The most distinctive feature of this site is a lone glutamate on a helix, with arginines on both sides of it in the sequence. It offers a binder one negative charge in a strongly positive neighbourhood. The target is a DUF6898 domain-containing protein from Alphaproteobacteria, possibly one domain of a longer chain. The binder is a nanobody of 125 residues. Every structure and every binding effect described here came out of a computer, and none was measured at the bench.

Target sequence: MADKSQVKSEVYFEITVIGGSAKVAAVDAATLIEVAVIGPARASVADLKRLALGKLKARIARERRTLEKP

Starting nanobody: QVQLVESGGGVVQPGRSLRLSCAASGSISGIYIMGWYRQAPGKQRELVASINVRSGSTNYADSVKGRFTISRDNSKNTMYLQMNSLKPEDTAVYYCYALTLPVSIGGGLDYDGYWGQGTQVTVSS

Predicted structure:
């Protein structure tokens, strides 16, 4: 019999500026799934984080669907 | 609900080996990570080894690298921990662990983690 717990994950963001571009990586701590978005260096960091988070959630959903395929 | 059943624990002399098994059953289609944690008396529970069920990638605590090997039999939903060259400091209750991905993502990233009942490993003369 297994004991069940809720695992509330944190998302970490890493911002790297390379020339005129900014890369924002989002990492899910519980699964280590990582995605990144790249935009202009002048782009809003909050917007890039929002896009990275959306991409991360979509990736997690895709990983779940792949696990269910025969 | 996921059920995790551990086996293989016991009392052994230093330098000997044990193989732990963990069989997963129930609603197992969402399991993404499986692993082993251990807890010695008076210490915090620590990760020993984990395996990503998709990629097969593994991670090990420094204290067990080169001695312990985690593996998984996809056809049986069973995970193993081969423990070689056992030392007295490996004495602990060993817990099987599984992390599941949710069917749908809401606002937050909340996952279900499941723990086995634990199996005692004792390394002593």

Residues are numbered sequentially along each chain. The glutamate is the target's E63, and in the starting model the binder's R54, in CDR2, forms a salt bridge with it while resting against T66 and L67. From CDR1, the binder's Y32 covers T31, I33, E63 and L67. Most of the remaining interface belongs to CDR3. Its L101 sits against E63, R64 and L67, and its I105 meets K57 and I60. Further along, the stretch from L109 to W115 runs beside the target's first strand, trading backbone hydrogen bonds with S9, V7, S5 and D3. Within that stretch, the binder's D112 makes a salt bridge with the target's K4, and Y114 lies against the same lysine.

Each trial below is compared with the baseline, meaning the best design so far.

## Trial 1: P to Y at position 102

This substitution in CDR3 replaced the binder's P102 with Y. Predicted affinity fell sharply, so the baseline stayed as it was. P102 had only a glancing contact with the target's R64, and the model could not place the Y variant with any confidence. So slight a contact does not explain so large a predicted loss.

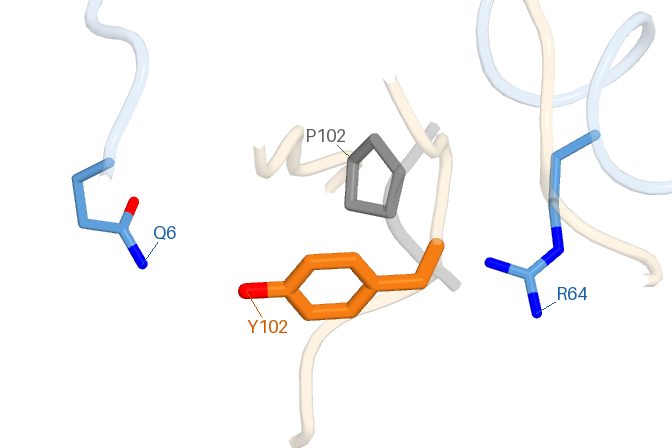
Modelled close-up of P to Y at position 102, laid onto the earlier design's pose near the target's Q6 and R64, with the old side chain gray, the new one orange and target residues blue. Only one of the repeated predictions is pictured each time, with dashes for its possible hydrogen bonds; the description keeps to bonds found in a majority of the models.

## Trial 2: L to R at position 101

Next door in CDR3, the binder's L101 became R. The change is expected to hurt affinity badly, and L101 was kept. That leucine lay against E63, R64 and L67 of the target, while its backbone hydrogen-bonded to R64. No reliable position emerged for the arginine. A likely reason is charge: a greasy side chain beside L67 gave way to a positive one next to the target's own R64.

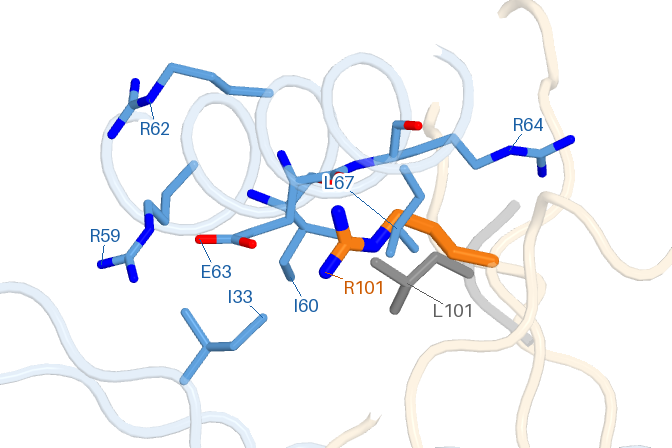
Modelled close-up of L to R at position 101, laid onto the earlier design's pose, with the target's I33, R59, I60, R62, E63, R64 and L67.

## Trial 3: Y to L at position 114

Here the binder's Y114, near the end of CDR3, was exchanged for L. The substitution is expected to reduce affinity by a wide margin, so the tyrosine remained in the baseline. Y114 rested against the target's K4, and the model gave no dependable arrangement for its replacement. Leucine is greasy but has no aromatic ring, and the loss of a ring beside a positively charged lysine may be what counted.

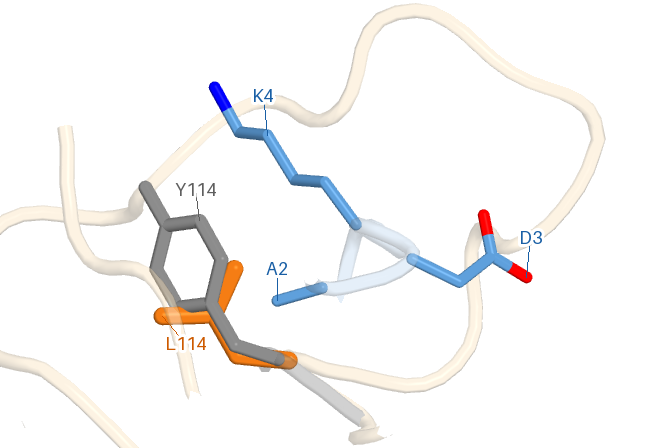
Modelled close-up of Y to L at position 114, laid onto the earlier design's pose, with the target's A2, D3 and K4.

## Trial 4: S to L at position 29, G to A at position 107, G to P at position 113

This trial combined one substitution in CDR1 with two in CDR3. Predicted affinity dropped a long way, and none of the three was carried forward. Before the change, S29 lightly brushed the target's R64, L67 and E68, the backbone of G107 hydrogen-bonded to K57, and the backbone of G113 was paired with that of S5. None of these contacts could be confirmed in the variant. Proline is poorly suited to backbone hydrogen bonding, so P113 is a plausible culprit, but the trial cannot separate it from its companions.

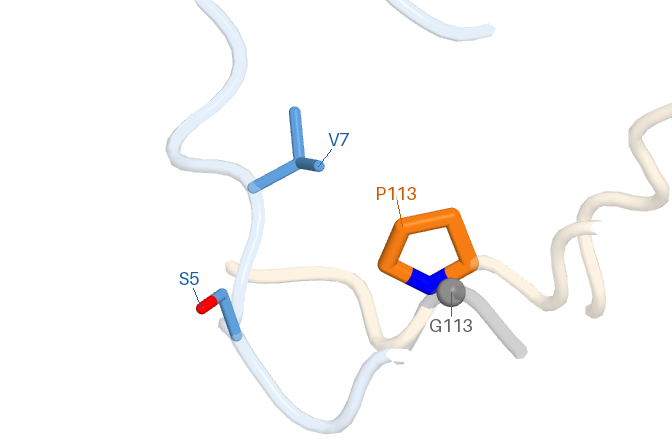
Modelled close-up of G to P at position 113, with the target's S5 and V7.

## Trial 5: L to R at position 101, Y to W at position 114

Two CDR3 positions seen before changed together, with W rather than L at 114. The pair is expected to hurt affinity severely, leaving the baseline untouched. The old L101 contacts with E63, R64 and L67 and the old Y114 contact with K4 were all left in doubt, because the model settled on no clear pose. R101 had already brought a large predicted loss alone, so it may be enough to account for this one. Whether W114 would suit K4 therefore stays open.

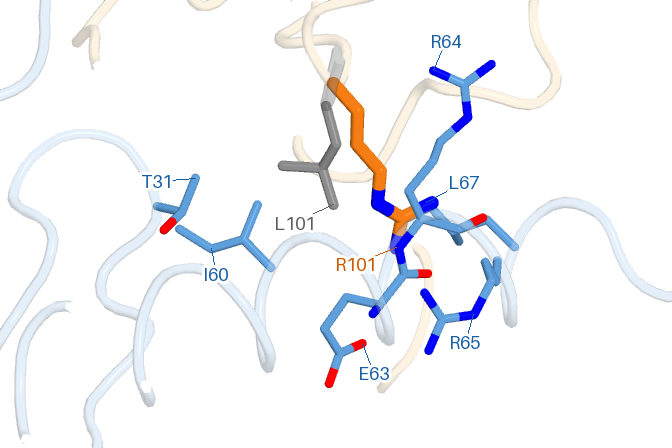
Modelled close-up of L to R at position 101, laid onto the earlier design's pose, with the target's T31, I60, E63, R64, R65 and L67.

## Trial 6: P to D at position 102

The binder's P102 was tested again, this time as D. Predicted affinity fell heavily, and P102 stayed. An acid near the target's R64 looks attractive on charge alone, yet the model found no trustworthy placement for it. Y and D differ greatly in size and charge, so neither property accounts for both results. What the two share is the loss of proline's stiff ring, which may help hold the loop in shape.

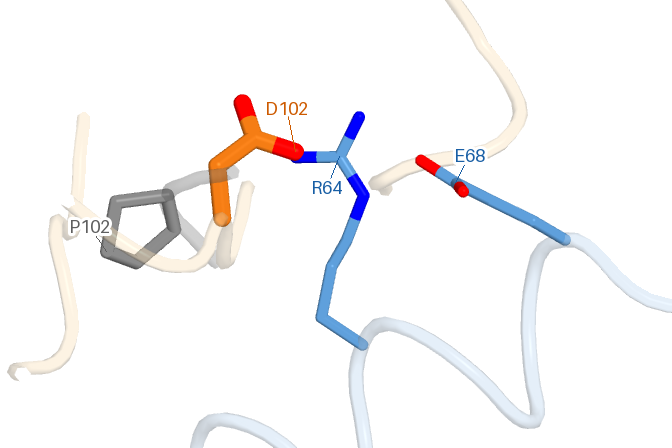
Modelled close-up of P to D at position 102, laid onto the earlier design's pose, with the target's R64 and E68.

## Trial 7: G to V at position 30, G to S at position 107, G to S at position 113

Three glycines, one in CDR1 and two in CDR3, each gained a side chain. Together they are expected to reduce affinity greatly, so all three glycines were retained. G30 had grazed the target's R64 and L67, while the backbones of G107 and G113 had hydrogen-bonded to K57 and S5. The variant's pose was too uncertain to show which of these survived. The contacts do not say which substitution did the damage.

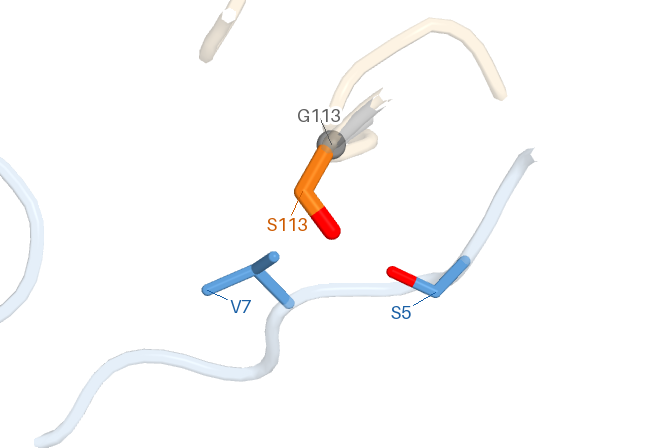
Modelled close-up of G to S at position 113, laid onto the earlier design's pose, with the target's S5 and V7.

## Trial 8: I to M at position 105

In the middle of CDR3, the binder's I105 was replaced by M. Predicted affinity barely moved, and the baseline kept its isoleucine. I105 had touched both K57 and I60 of the target. M105 held on to I60 but not K57, and the neighbouring L109 lost its own contact with I60. Both side chains are greasy and similar in size, which probably explains why so little changed.

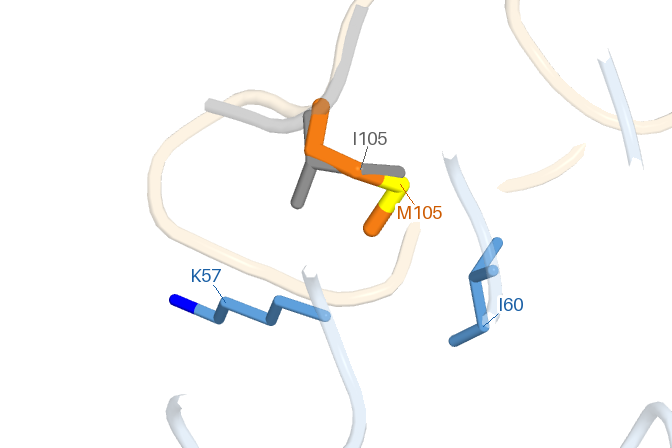
Modelled close-up of I to M at position 105, with the target's K57 and I60.

## Trial 9: L to Q at position 99, G to Y at position 113

This trial altered both ends of CDR3. The combination is expected to hurt affinity strongly, so neither substitution was adopted. L99 had sat against the target's V7 and A30, and G113 had shared a backbone hydrogen bond with S5. The model offered no firm view of either contact afterwards. One possible reason is the sheer size of tyrosine where there had been no side chain at all, though Q99 was never tested apart from it.

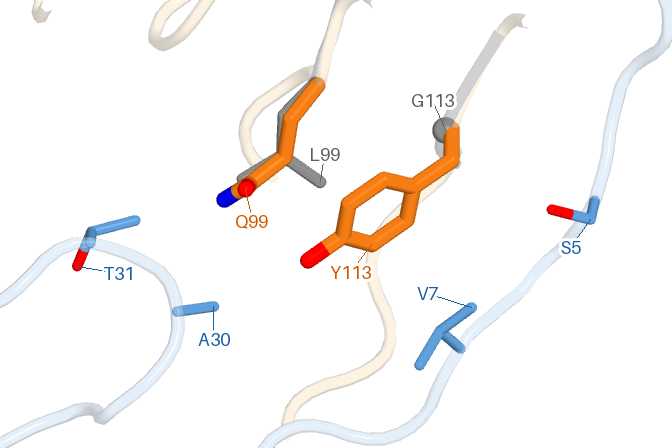
Modelled close-up of G to Y at position 113 and L to Q at position 99, with the target's S5, V7, A30 and T31.

## Trial 10: D to E at position 110

The binder's D110, in the part of CDR3 beside the target's first strand, became E. Predicted affinity rose, and E110 entered the baseline. D110 had made only passing contact with Q6, V7 and K8, whereas E110 settled against Q6 and K8. Y111 gave up its contact with I60 in exchange. The inference is simple: glutamate keeps the negative charge but is longer, so it can better engage the positive K8.

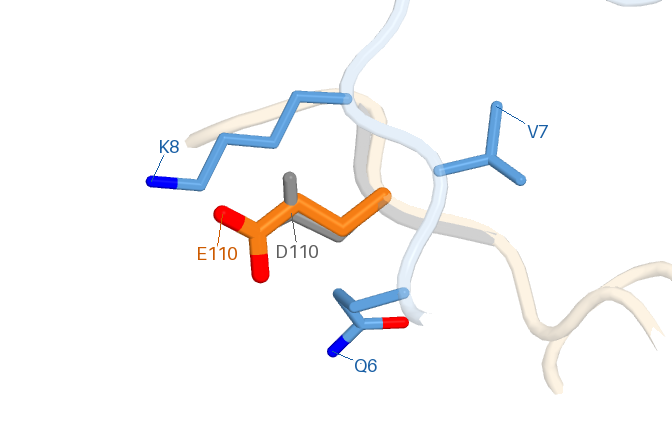
Modelled close-up of D to E at position 110, with the target's Q6, V7 and K8.

## Trial 11: G to D at position 113

With E110 in place, the binder's G113 was changed to D on its own. The predicted effect on affinity was close to nil, and the baseline kept G113. D113 preserved the backbone pairing with the target's S5 and added a further hydrogen bond to that residue. The binder's L4 and Y114 also picked up contact with A2, but L99 let go of V7 and A30. These gains and losses may roughly cancel.

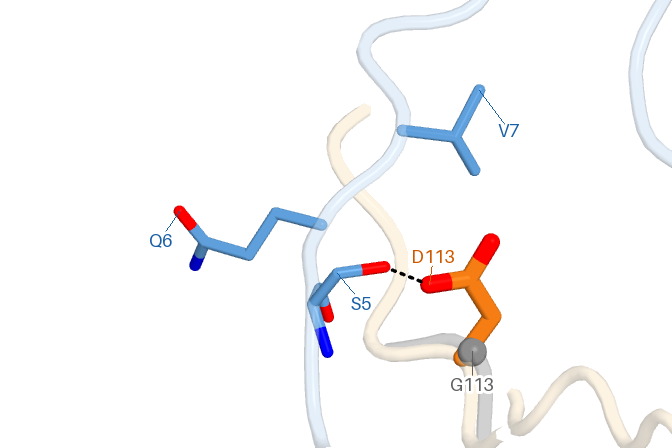
Modelled close-up of G to D at position 113, with the target's S5, Q6 and V7.

## Trial 12: L to K at position 109, Y to L at position 111, Y to L at position 114

Three CDR3 residues facing the target were replaced at once. Predicted affinity fell far below the baseline, which did not change. L109 had been buried among V11, D28, K57 and I60, and Y111 had covered S9, D28, A30 and T31 while hydrogen-bonding to D28. Both had also paired backbone to backbone with the strand, at S9 and V7, and Y114 had rested on K4. The variant could not be placed securely. L114 alone had already brought a large predicted loss, so the other two cannot be judged here, although a lysine at 109 would put positive charge near the target's K57.

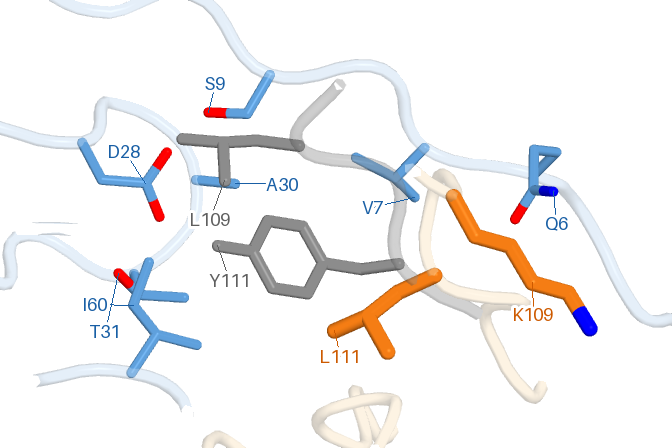
Modelled close-up of L to K at position 109 and Y to L at position 111, laid onto the earlier design's pose, with the target's Q6, V7, S9, D28, A30, T31 and I60.

## Trial 13: T to V at position 100, L to I at position 109, G to D at position 113

D113 returned here with two new CDR3 partners. The trio is expected to enhance affinity, and all three substitutions joined the baseline. T100 had no steady contact with the target, and V100 merely skimmed R64. I109 kept the backbone pairing with S9 and the contacts with K57 and I60, exchanging V11 and D28 for S9 and L56. D113 again hydrogen-bonded to S5 and now met V7 as well, while P102 and Y111 both reached I60. Since D113 alone had made little difference, the gain probably needed V100, I109 or the combination, but the trial does not show which.

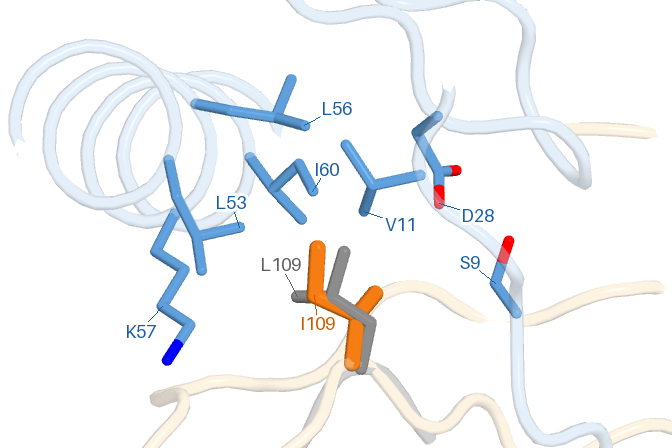
Modelled close-up of L to I at position 109, with the target's S9, V11, D28, L53, L56, K57 and I60.

## Trial 14: G to D at position 30, D to Y at position 112, Y to R at position 114

One CDR1 residue and two CDR3 residues changed in this trial. Predicted affinity dropped steeply, and the baseline held. D112 had formed a salt bridge with the target's K4 and a hydrogen bond to Q6, Y114 had touched A2 and K4, and G30 had skirted R64 and L67. None of the new side chains found a dependable place. Charge is a reasonable suspect, since the trial removed K4's acidic partner and put a positive arginine nearby, but the three effects remain tangled.

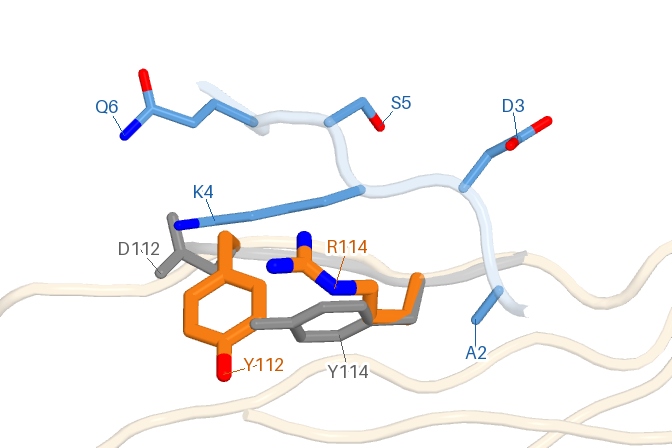
Modelled close-up of D to Y at position 112 and Y to R at position 114, laid onto the earlier design's pose, with the target's A2, D3, K4, S5 and Q6.

## Trial 15: S to A at position 104

The binder's S104, at the tip of CDR3, was trimmed to A. The model expected essentially no change in affinity, and S104 was retained. Neither the serine nor the alanine made lasting contact with the target, which fits the flat result.

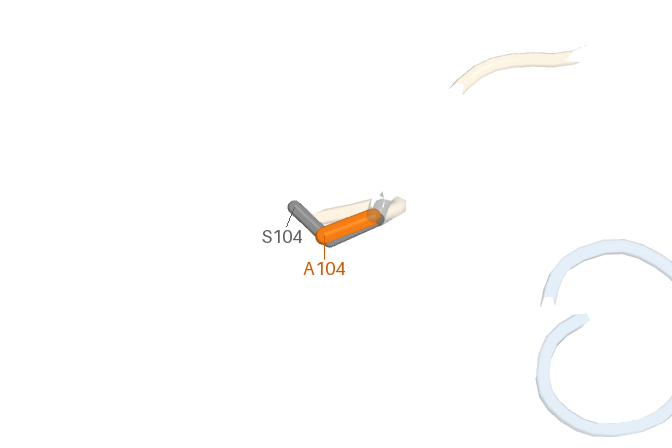
Modelled close-up of S to A at position 104, with no target residue close enough to be drawn.

## Trial 16: G to Q at position 30, Y to E at position 114

This pair joined a CDR1 substitution to another at the tyrosine beside K4. It is expected to hurt affinity badly, so G30 and Y114 both stayed. G30 had only light contact with the target's R64 and L67, while Y114 had rested on A2 and K4. The predicted pose was too unsure to reveal any replacement contacts. An acid at 114 might have been expected to suit K4, so charge alone does not explain the result. The loss of the aromatic ring may matter more, although Q30 could also have contributed.

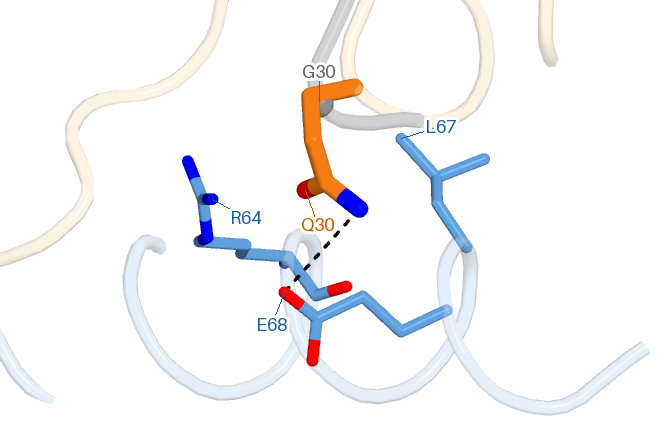
Modelled close-up of G to Q at position 30, with the target's R64, L67 and E68.

## Trial 17: I to V at position 105, G to E at position 106

Two neighbours in the middle of CDR3 changed together. Predicted affinity improved, and V105 and E106 were both carried forward. V105 touched the same target residues as I105 had, K57 and I60. E106, like G106 before it, made no steady contact. The contacts therefore do not explain the gain, and it cannot be assigned to either substitution.

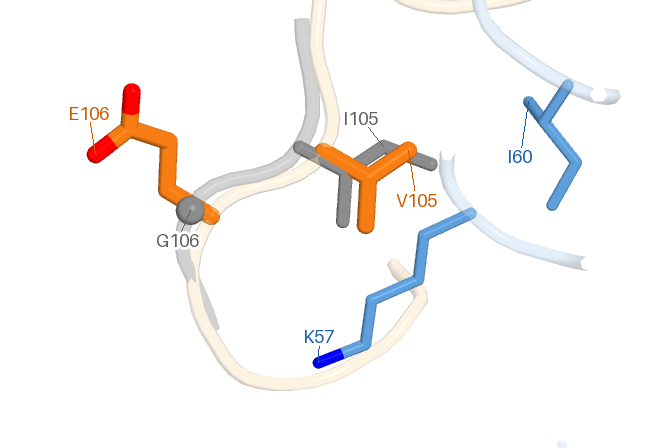
Modelled close-up of I to V at position 105 and G to E at position 106, with the target's K57 and I60.

## Trial 18: Y to F at position 32, R to W at position 54, L to Y at position 99

This trial changed one residue in each of the three CDRs. The set is expected to reduce affinity by a large amount, and the baseline was left alone. Y32 had covered T31, I33 and L67, R54 had bridged to E63 and lain along T66 and L67, and L99 had only lightly met A30 and T31. The model could not settle the new side chains. Tryptophan has no charge with which to answer E63, so losing that salt bridge is a likely contributor, though not a proven one.

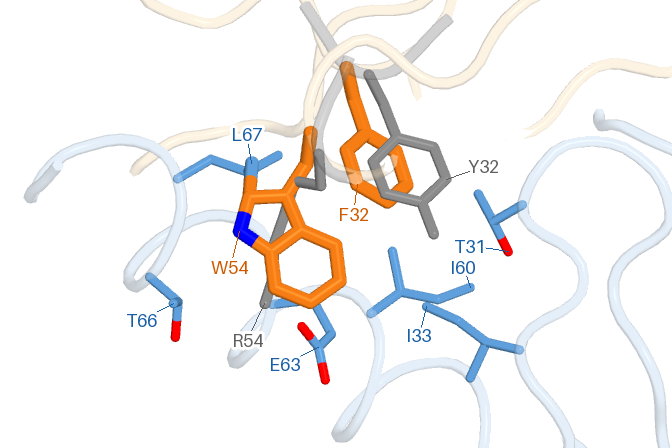
Modelled close-up of Y to F at position 32 and R to W at position 54, with the target's T31, I33, I60, E63, T66 and L67.

## The best design

The best design overall was the baseline left by trial 17. It differs from the start by V100, V105, E106, I109, E110 and D113, and its predicted affinity is far higher.

Final nanobody: QVQLVESGGGVVQPGRSLRLSCAASGSISGIYIMGWYRQAPGKQRELVASINVRSGSTNYADSVKGRFTISRDNSKNTMYLQMNSLKPEDTAVYYCYALVLPVSVEGGIEYDDYWGQGTQVTVSS

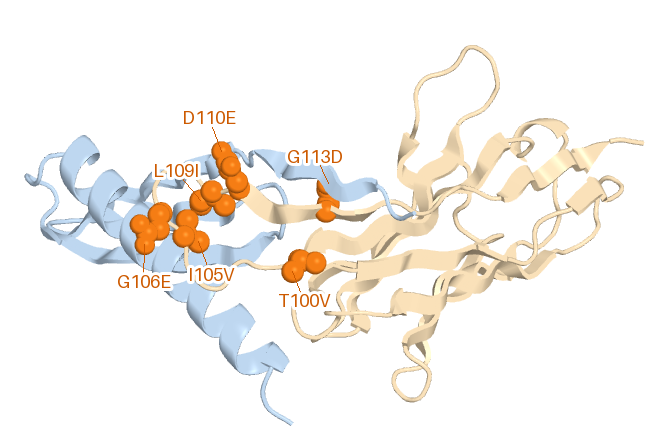
The whole modelled final complex, with the target in pale blue, the binder in pale orange and the side chains that differ from the start shown as orange spheres.

## What this target wants from a binder

The predictions favor a CDR3 that lies along the target's first strand and also reaches its helix. The clearest lessons come from positions changed alone. At 101, against E63, R64 and L67, they favor a greasy leucine and speak against arginine. At 114, beside K4, they favor tyrosine over leucine. R and E also did badly there, but only in company, and W is unresolved. At 102 they favor proline, even though its contacts are slight.

Acidic side chains suit the lysine-bearing strand. E110, near K8, is the best-supported gain, while D112 pairs with K4 and is probably worth keeping. D113 is tolerated and binds S5, but it showed no clear benefit by itself. P, S and Y at 113 appeared only in losing combinations.

Around K57 and I60, the predictions favor compact, greasy side chains. Position 105 accepted I, M and V, and I109 belonged to a winning set, whereas K109 belonged to a losing one. R54 is the natural partner for E63, though its replacement was never tested alone. Changes at G30 and G107 are best approached with caution, since each appeared only in losing groups. Position 104 seems free to vary, at least from serine to alanine. Above all, the predictions advise against placing positive charge beside the target's own lysines and arginines, and against giving up the aromatic ring next to K4.